Researcher: A phenylalanine on a short strand stands out at this site, with charged helices nearby. The target is a putative pre-16S rRNA nuclease from Candidatus Beckwithbacteria, possibly just one domain, and the binder is a nanobody.

Target: MKYLAIDYGQKHIGLAISEGILAEPFGQFDSEADDKTVAKIIKICQEEQIDELVLGISENQMAVKVKAFAQILSQNLTLKIHLQDETLSSQLAKKHLLESGAKRKKRQTQNHQIAAAIILQEFLDNR

Starting nanobody: QVQLQESGGGLVQPGGSLRLSCAASGTDISYGRMGWYRQAPGKERELVASILGLDRTDYAESVEGRFTISRDNVKNTLYLQMNSLKPEDTAMYYCRDVVEDSWGQGTQVTVSS

This is the structural model for those sequences.
Amino acid sequence: MKYLAIDYGQKHIGLAISEGILAEPFGQFDSEADDKTVAKIIKICQEEQIDELVLGISENQMAVKVKAFAQILSQNLTLKIHLQDETLSSQLAKKHLLESGAKRKKRQTQNHQIAAAIILQEFLDNR
Amino acid sequence: QVQLQESGGGLVQPGGSLRLSCAASGTDISYGRMGWYRQAPGKERELVASILGLDRTDYAESVEGRFTISRDNVKNTLYLQMNSLKPEDTAMYYCRDVVEDSWGQGTQVTVSS
């Protein structure tokens, strides 16, 4: 079972992948209009032969945007899409990770793929 | 802005070696999926090698055992070590950040007798 997890943000999209048990960072890119973001996700799913998607969601103002993004994905893909509720400890780990990425500012502030791996690992551990 | 700059191509005799480099800027390539692709005249672009994480690598069957993909996280640079080169390895070689879907300009490798 091959999973792709998406850390959907307004400025950055982080990705992680798993073939069953362990989540690994897979890359990140800057957010654009949702149609362009969806097109990138579709291409990745085809190239990597992804079976199911995992989308991180938390109890904040982004939840509405994440659900809307999930709807657009479901209109363009036949893959099952899981909404993974992020625990407080996972949210704090992501916050710490993203703040600590400031060294080598140009490269290191873009650790969103590791944040996506945190989301995916939580999903895998709780299935 | 993601920029990928390949170098290290050239003309080499069969059996020779080359090392391709891909310097990345505007993205951190330390863990994400990166790949080397090639396109010979009149053929479709094909995956040659890919790397994910620290040491997960995949190779096209035609290059397995002869080519090695690696990266230097300090220099933010992807490499392709090419040994035992054959005339059929002649192609334009491209570096790709898979998630960004960003490509370099390519570097020519020519293996000729």

Modeller: That is the target's Phe26, numbering each chain sequentially rather than by an antibody scheme. Every structure and outcome here is computed, not measured. Each variant alters the binder and is compared with the baseline, the best design so far.

Researcher: Is the variant with Arg33 to Gly and Val99 to Ile predicted to bind worse than the baseline?

Modeller: Yes, far worse, with no reliable placement on the target. Arg33, in CDR1, lies against target Phe26 and forms a salt bridge with Glu48, which glycine cannot do. Val99, in CDR3, nestles against the target's Leu15 and Phe26 through Phe29, where isoleucine adds bulk. Either substitution could be responsible.

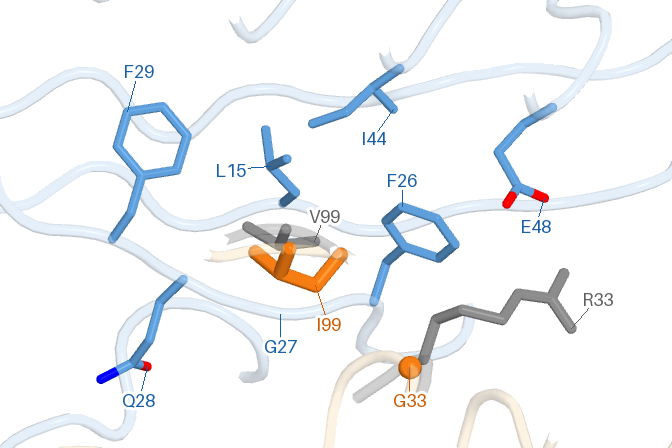
Arg33 to Gly and Val99 to Ile laid onto the baseline pose near target Phe26, Phe29 and Glu48, with old side chains gray, new ones orange and target residues blue. Only one of the repeated predictions is pictured each time, with dashes for its possible hydrogen bonds; some don't hold up in repeat predictions, and the text doesn't count them.

Researcher: Does Gly53 to Tyr, in CDR2, strengthen predicted binding?

Modeller: No, it gets much weaker, and no convincing complex emerges. Gly53 has no consistent target contact to lose, so perhaps the ring is hard to accommodate among these particular neighbours.

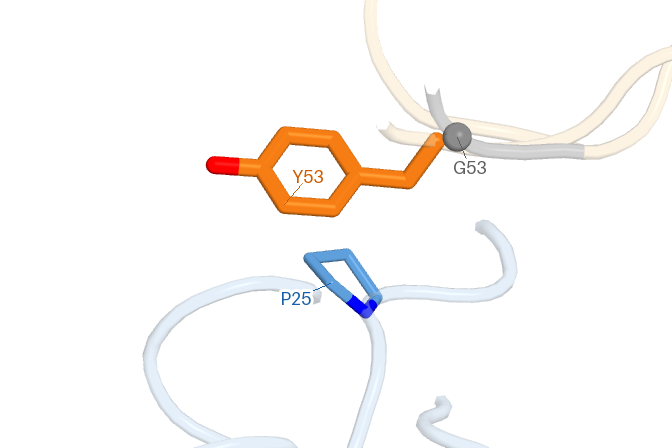
Gly53 to Tyr beside target Pro25.

Researcher: Suppose someone swaps Arg56 to Ile and Asp101 to Gly. Is that an upgrade?

Modeller: No, a large predicted downgrade, with the docking uncertain. Arg56 in CDR2 pairs with target Glu19 and Glu24, and Asp101 in CDR3 with target Lys43. Both replacements are uncharged, so those salt bridges go together.

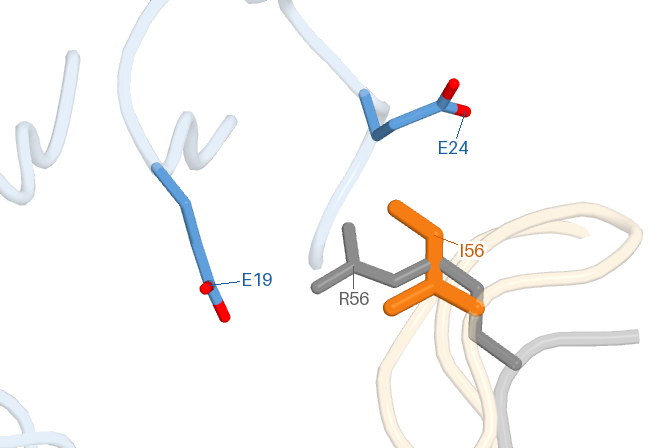
Arg56 to Ile beside target Glu19 and Glu24.

Researcher: Do Arg56 to Lys and Val99 to Met damage the interface?

Modeller: Yes, predicted binding suffers badly, and the nanobody finds no dependable position. Lysine keeps the charge facing target Glu19 and Glu24, while methionine puts a longer chain into valine's spot by target Phe26 and Phe29. I suspect the methionine, but the pair cannot settle that.

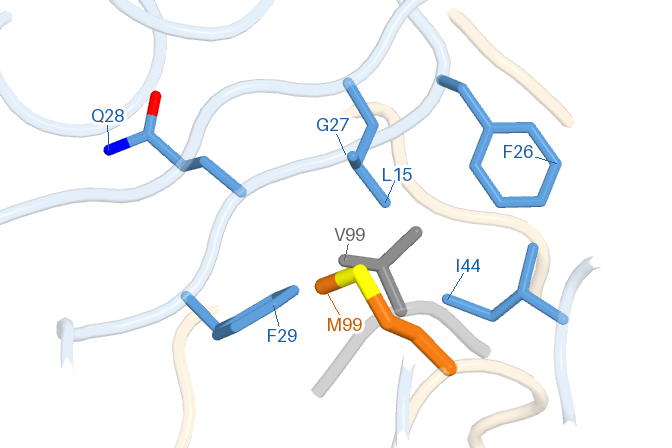
Val99 to Met against target Leu15, Phe26 and Phe29.

Researcher: In deciding what to keep, should we expect Arg33 to His with Val98 to Met to bind worse?

Modeller: Yes, far worse than the baseline, without a trustworthy pose. Histidine is shorter than arginine and mostly neutral, a poor partner for target Glu48. Val98 only grazes target Glu47 and Glu48, and methionine's own effect there is unclear.

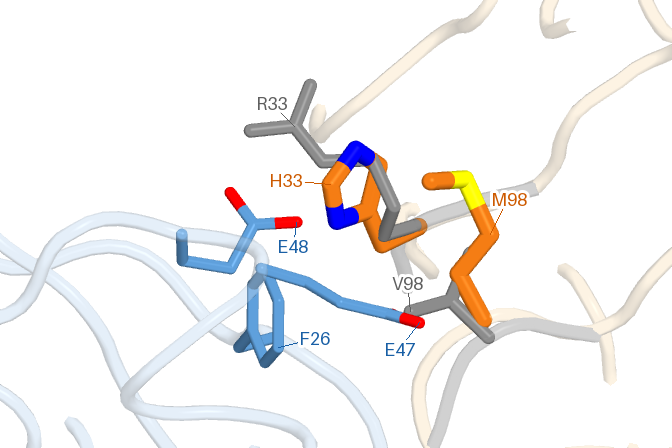
Arg33 to His and Val98 to Met laid onto the baseline pose near target Phe26, Glu47 and Glu48.

Researcher: Is the Arg96 to Glu variant worse at binding?

Modeller: Yes, far worse in the prediction, which cannot place it with confidence. Arg96, in CDR3, bridges to target Glu47 while sitting near the like-charged Lys43. Reversing the charge could suit Lys43, but facing Glu47 with another acid apparently costs more.

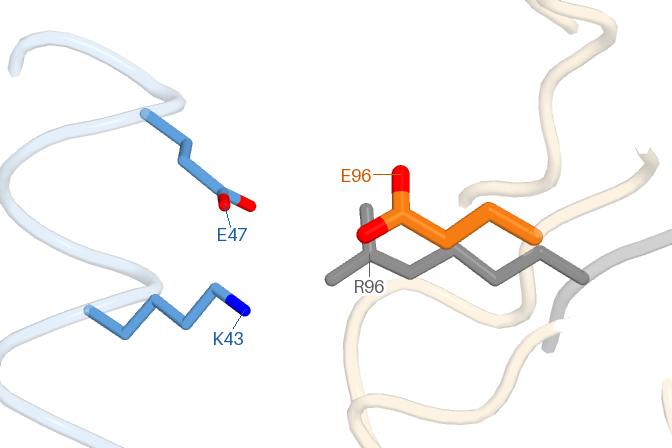
Arg96 to Glu near target Lys43 and Glu47.

Researcher: Do Tyr31 to Lys and Arg33 to Ser strengthen binding?

Modeller: No, modelled binding gets much weaker, with no settled arrangement. CDR1 gives up both the ring resting on target Pro25 and the charge paired with target Glu48, so the blame cannot be divided.

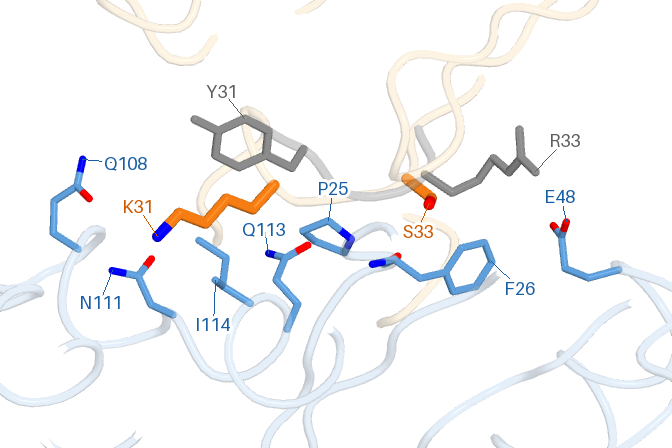
Tyr31 to Lys and Arg33 to Ser laid onto the baseline pose near target Pro25, Phe26 and Glu48.

Researcher: Would Leu52 to Glu with Arg56 to His be an upgrade?

Modeller: No, a steep predicted downgrade, with no credible docking. Leu52 in CDR2 covers target Phe26, an unfriendly setting for a carboxylate. Histidine also probably sacrifices the salt bridges to target Glu19 and Glu24.

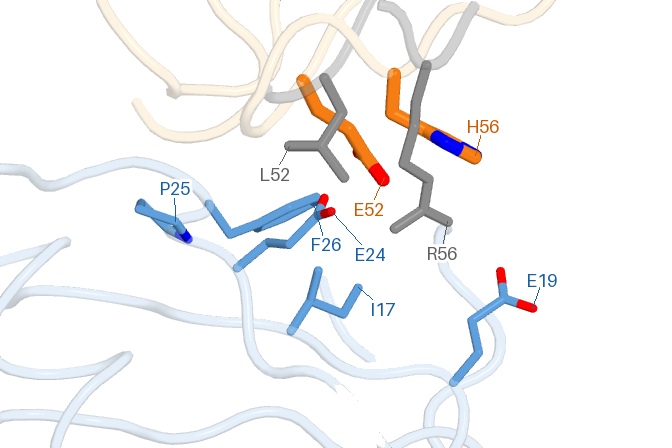
Leu52 to Glu and Arg56 to His near target Glu19, Glu24 and Phe26.

Researcher: Can you tell me whether Val99 to Leu damages the interface?

Modeller: Yes, predicted binding suffers severely, and the pose becomes unreliable. Leucine is just as hydrophobic, so shape is the likely issue. Valine seems to fit snugly against the target's Phe26 to Phe29 stretch, consistent with the results for the isoleucine and methionine variants.

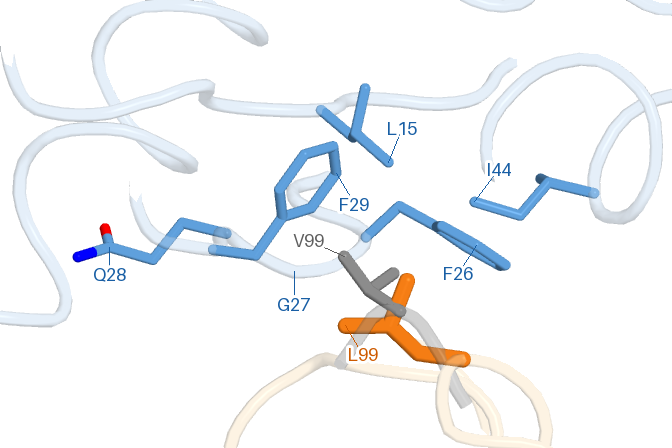
Val99 to Leu against target Phe26, Gly27 and Phe29.

Researcher: Should Arg33 to Gln bind worse than the baseline?

Modeller: Yes, it is expected to be far worse, with no clear binding position. Glutamine can hydrogen bond but cannot form a salt bridge with target Glu48. This lone substitution suggests that the positive charge matters, despite its closeness to target Lys2.

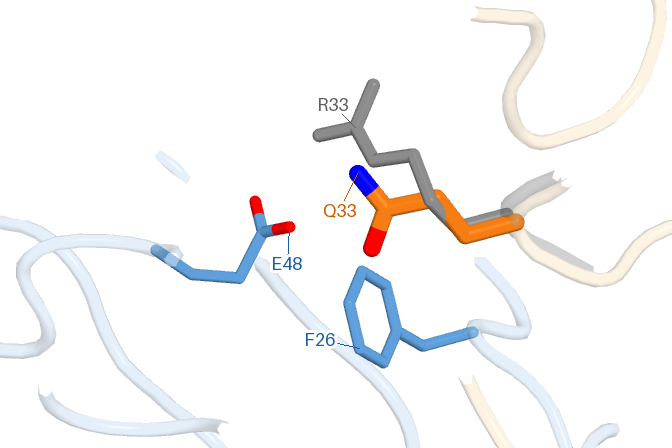
Arg33 to Gln laid onto the baseline pose near target Phe26 and Glu48.

Researcher: Is the Glu100 to Phe variant, in CDR3, worse at binding?

Modeller: Yes, predicted far worse, and its placement is doubtful. Glu100 leans on target Phe29 without forming a salt bridge. An aromatic partner looks plausible, but the rigid ring may be too bulky.

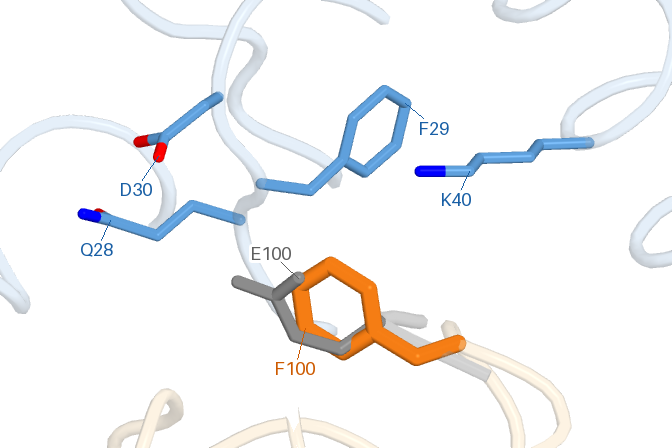
Glu100 to Phe near target Phe29 and Lys40.

Researcher: Does Glu100 to Leu strengthen binding?

Modeller: Yes, it strengthens predicted binding and becomes the new baseline. Leucine keeps the contact with target Phe29, presumably suiting that ring better than a charge does, with less bulk than phenylalanine. Binder Val99 also gains contact with target Ile44 and a backbone hydrogen bond to Lys40.

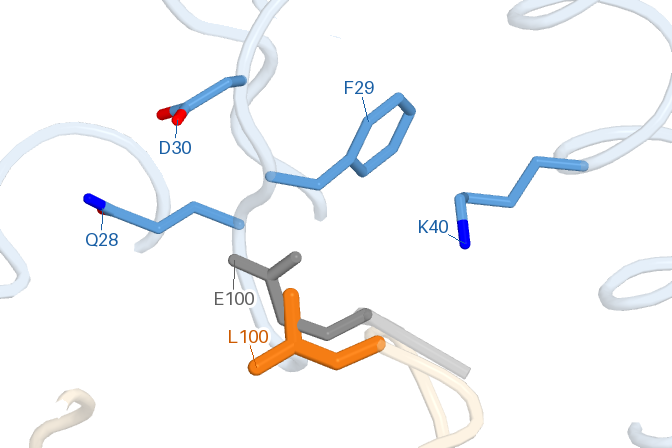
Glu100 to Leu near target Phe29 and Lys40.

Researcher: Suppose we now add Gly32 to Asn and Gly53 to Tyr. An upgrade?

Modeller: No, a predicted downgrade, so the Leu100 baseline stays. Both glycines only brush the target, whereas Asn32 hydrogen bonds to the target's Gln28 backbone and Tyr53 meets its Pro25 and Ile114. But binder Arg56 loses its bridge to Glu19, Val99 leaves Leu15, and Asp28 leaves Gln110. The gains apparently do not cover the losses.

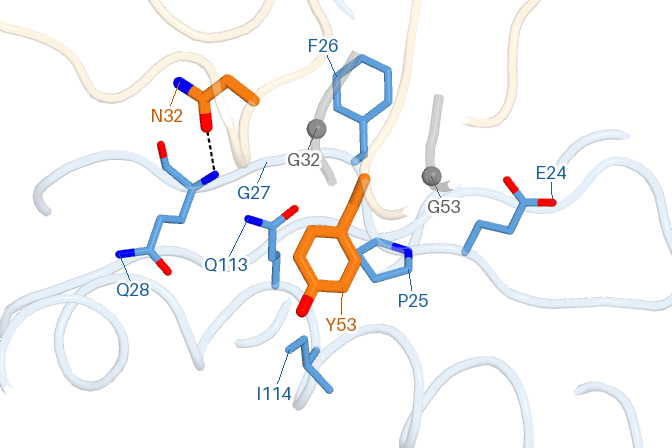
Gly32 to Asn and Gly53 to Tyr near target Pro25, Gln28 and Ile114.

Researcher: Does Arg56 to Lys on its own damage the interface?

Modeller: No, predicted binding holds about level, and the baseline keeps arginine. The salt bridge to target Glu19 gives way to contact with Glu24, so that bridge seems dispensable here. This also points toward Met99 in the earlier pair, though the baseline has since changed.

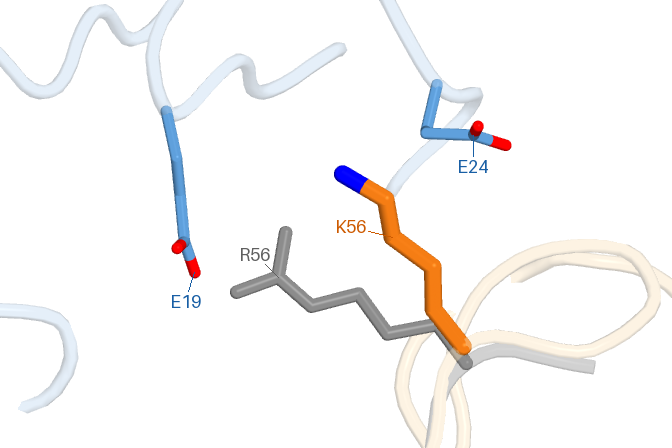
Arg56 to Lys beside target Glu19 and Glu24.

Researcher: Should we expect Gly32 to Asn with Arg33 to Lys to bind worse?

Modeller: No, it should bind far better by prediction, and both substitutions enter the baseline. Asn32 rests on target Gly27 and hydrogen bonds to the Gln28 backbone. Lys33 keeps the Glu48 salt bridge and the backbone hydrogen bond with Phe26, without arginine's close approach to target Lys2. Binder Leu54 gains contact with target Pro25, though Val99 loses Leu15 and Lys40. Added hydrogen bonding and reduced repulsion may both help, but neither substitution is isolated.

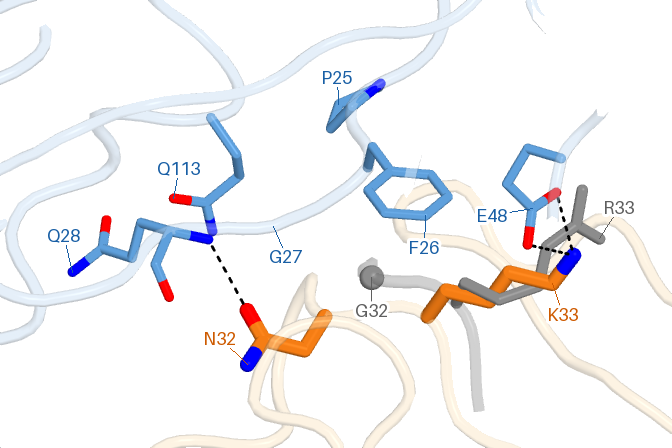
Gly32 to Asn and Arg33 to Lys near target Phe26, Gln28 and Glu48.

Researcher: Is the variant with Lys33 to Arg and Leu52 to Ile worse at binding?

Modeller: Yes, far worse as modelled, with no stable pose to read. Arginine keeps the charge for target Glu48 but may revive the repulsion with Lys2. Isoleucine moves the branch point of a side chain fitted against target Ile17, Glu24 and Phe26. Either could matter, and neither is kept.

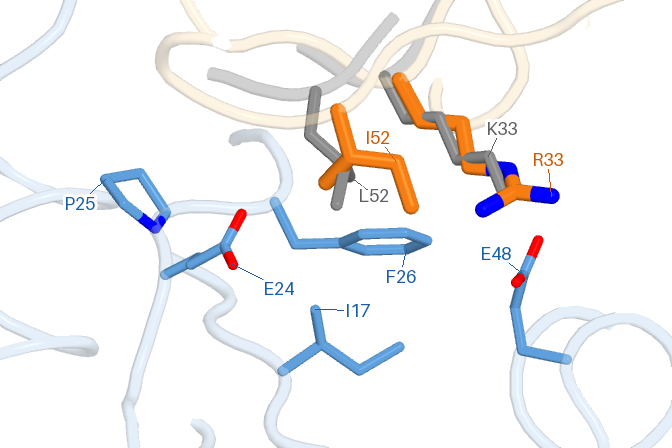
Lys33 to Arg and Leu52 to Ile near target Ile17, Phe26 and Glu48.

Researcher: Do Tyr31 to Thr and Gly53 to Tyr strengthen binding?

Modeller: Yes, predicted binding strengthens, and both are kept. Tyr31 lies against target Gln113 and Ile114, whereas the smaller Thr31 touches Gln28 and makes a backbone hydrogen bond to Gln113. Tyr53 trades glycine's backbone hydrogen bond with target Pro25 for side-chain contact with Pro25, Gln113 and Ile114. Both earlier Tyr53 variants retain Tyr31, so the two rings may compete for one patch, although Lys33 is also new since then.

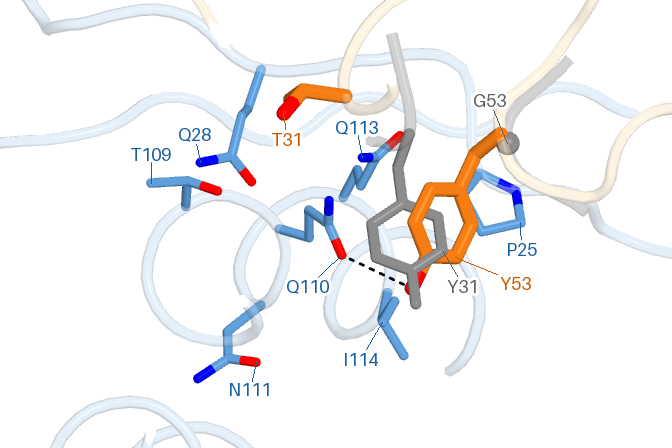
Tyr31 to Thr and Gly53 to Tyr near target Pro25, Gln28, Gln113 and Ile114.

Researcher: Which design is best overall?

Modeller: That last variant, carrying Thr31, Asn32, Lys33, Tyr53 and Leu100. It is predicted to bind far better than the start, with a confidently modelled interface.

Final nanobody: QVQLQESGGGLVQPGGSLRLSCAASGTDISTNKMGWYRQAPGKERELVASILYLDRTDYAESVEGRFTISRDNVKNTLYLQMNSLKPEDTAMYYCRDVVLDSWGQGTQVTVSS

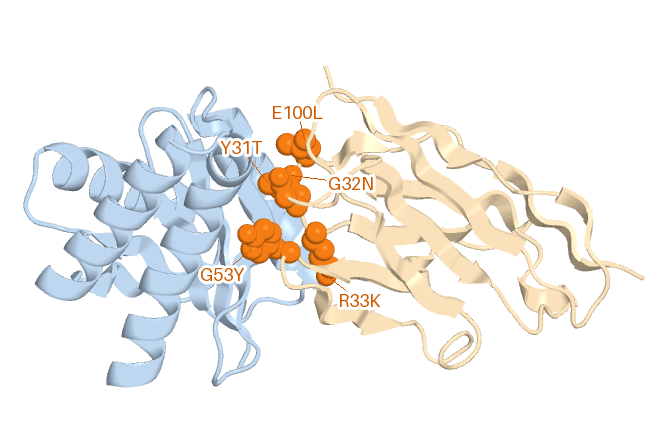
The final complex, with the target pale blue, the binder pale orange and side chains that differ from the start as orange spheres.

Researcher: So what does this target want from a binder?

Modeller: The predictions favor close cover of its strand around Phe26: leucine at binder position 52, a compact valine at 99, and Asn32 with Lys33 hydrogen bonding to the target backbone. Around that, they favor complementary charges, with Lys33 for target Glu48, Arg96 for Glu47, arginine or lysine at 56 near Glu24, and probably Asp101 for Lys43. Tyr53 suits the target's Pro25 and Ile114 patch when accompanied by the small Thr31. Leucine is preferred at 100, although its Phe29 contact is not evident in the final model.

They argue against a neutral residue at 33, an acid at 96, anything larger than valine at 99, phenylalanine at 100, and tyrosines at both 31 and 53.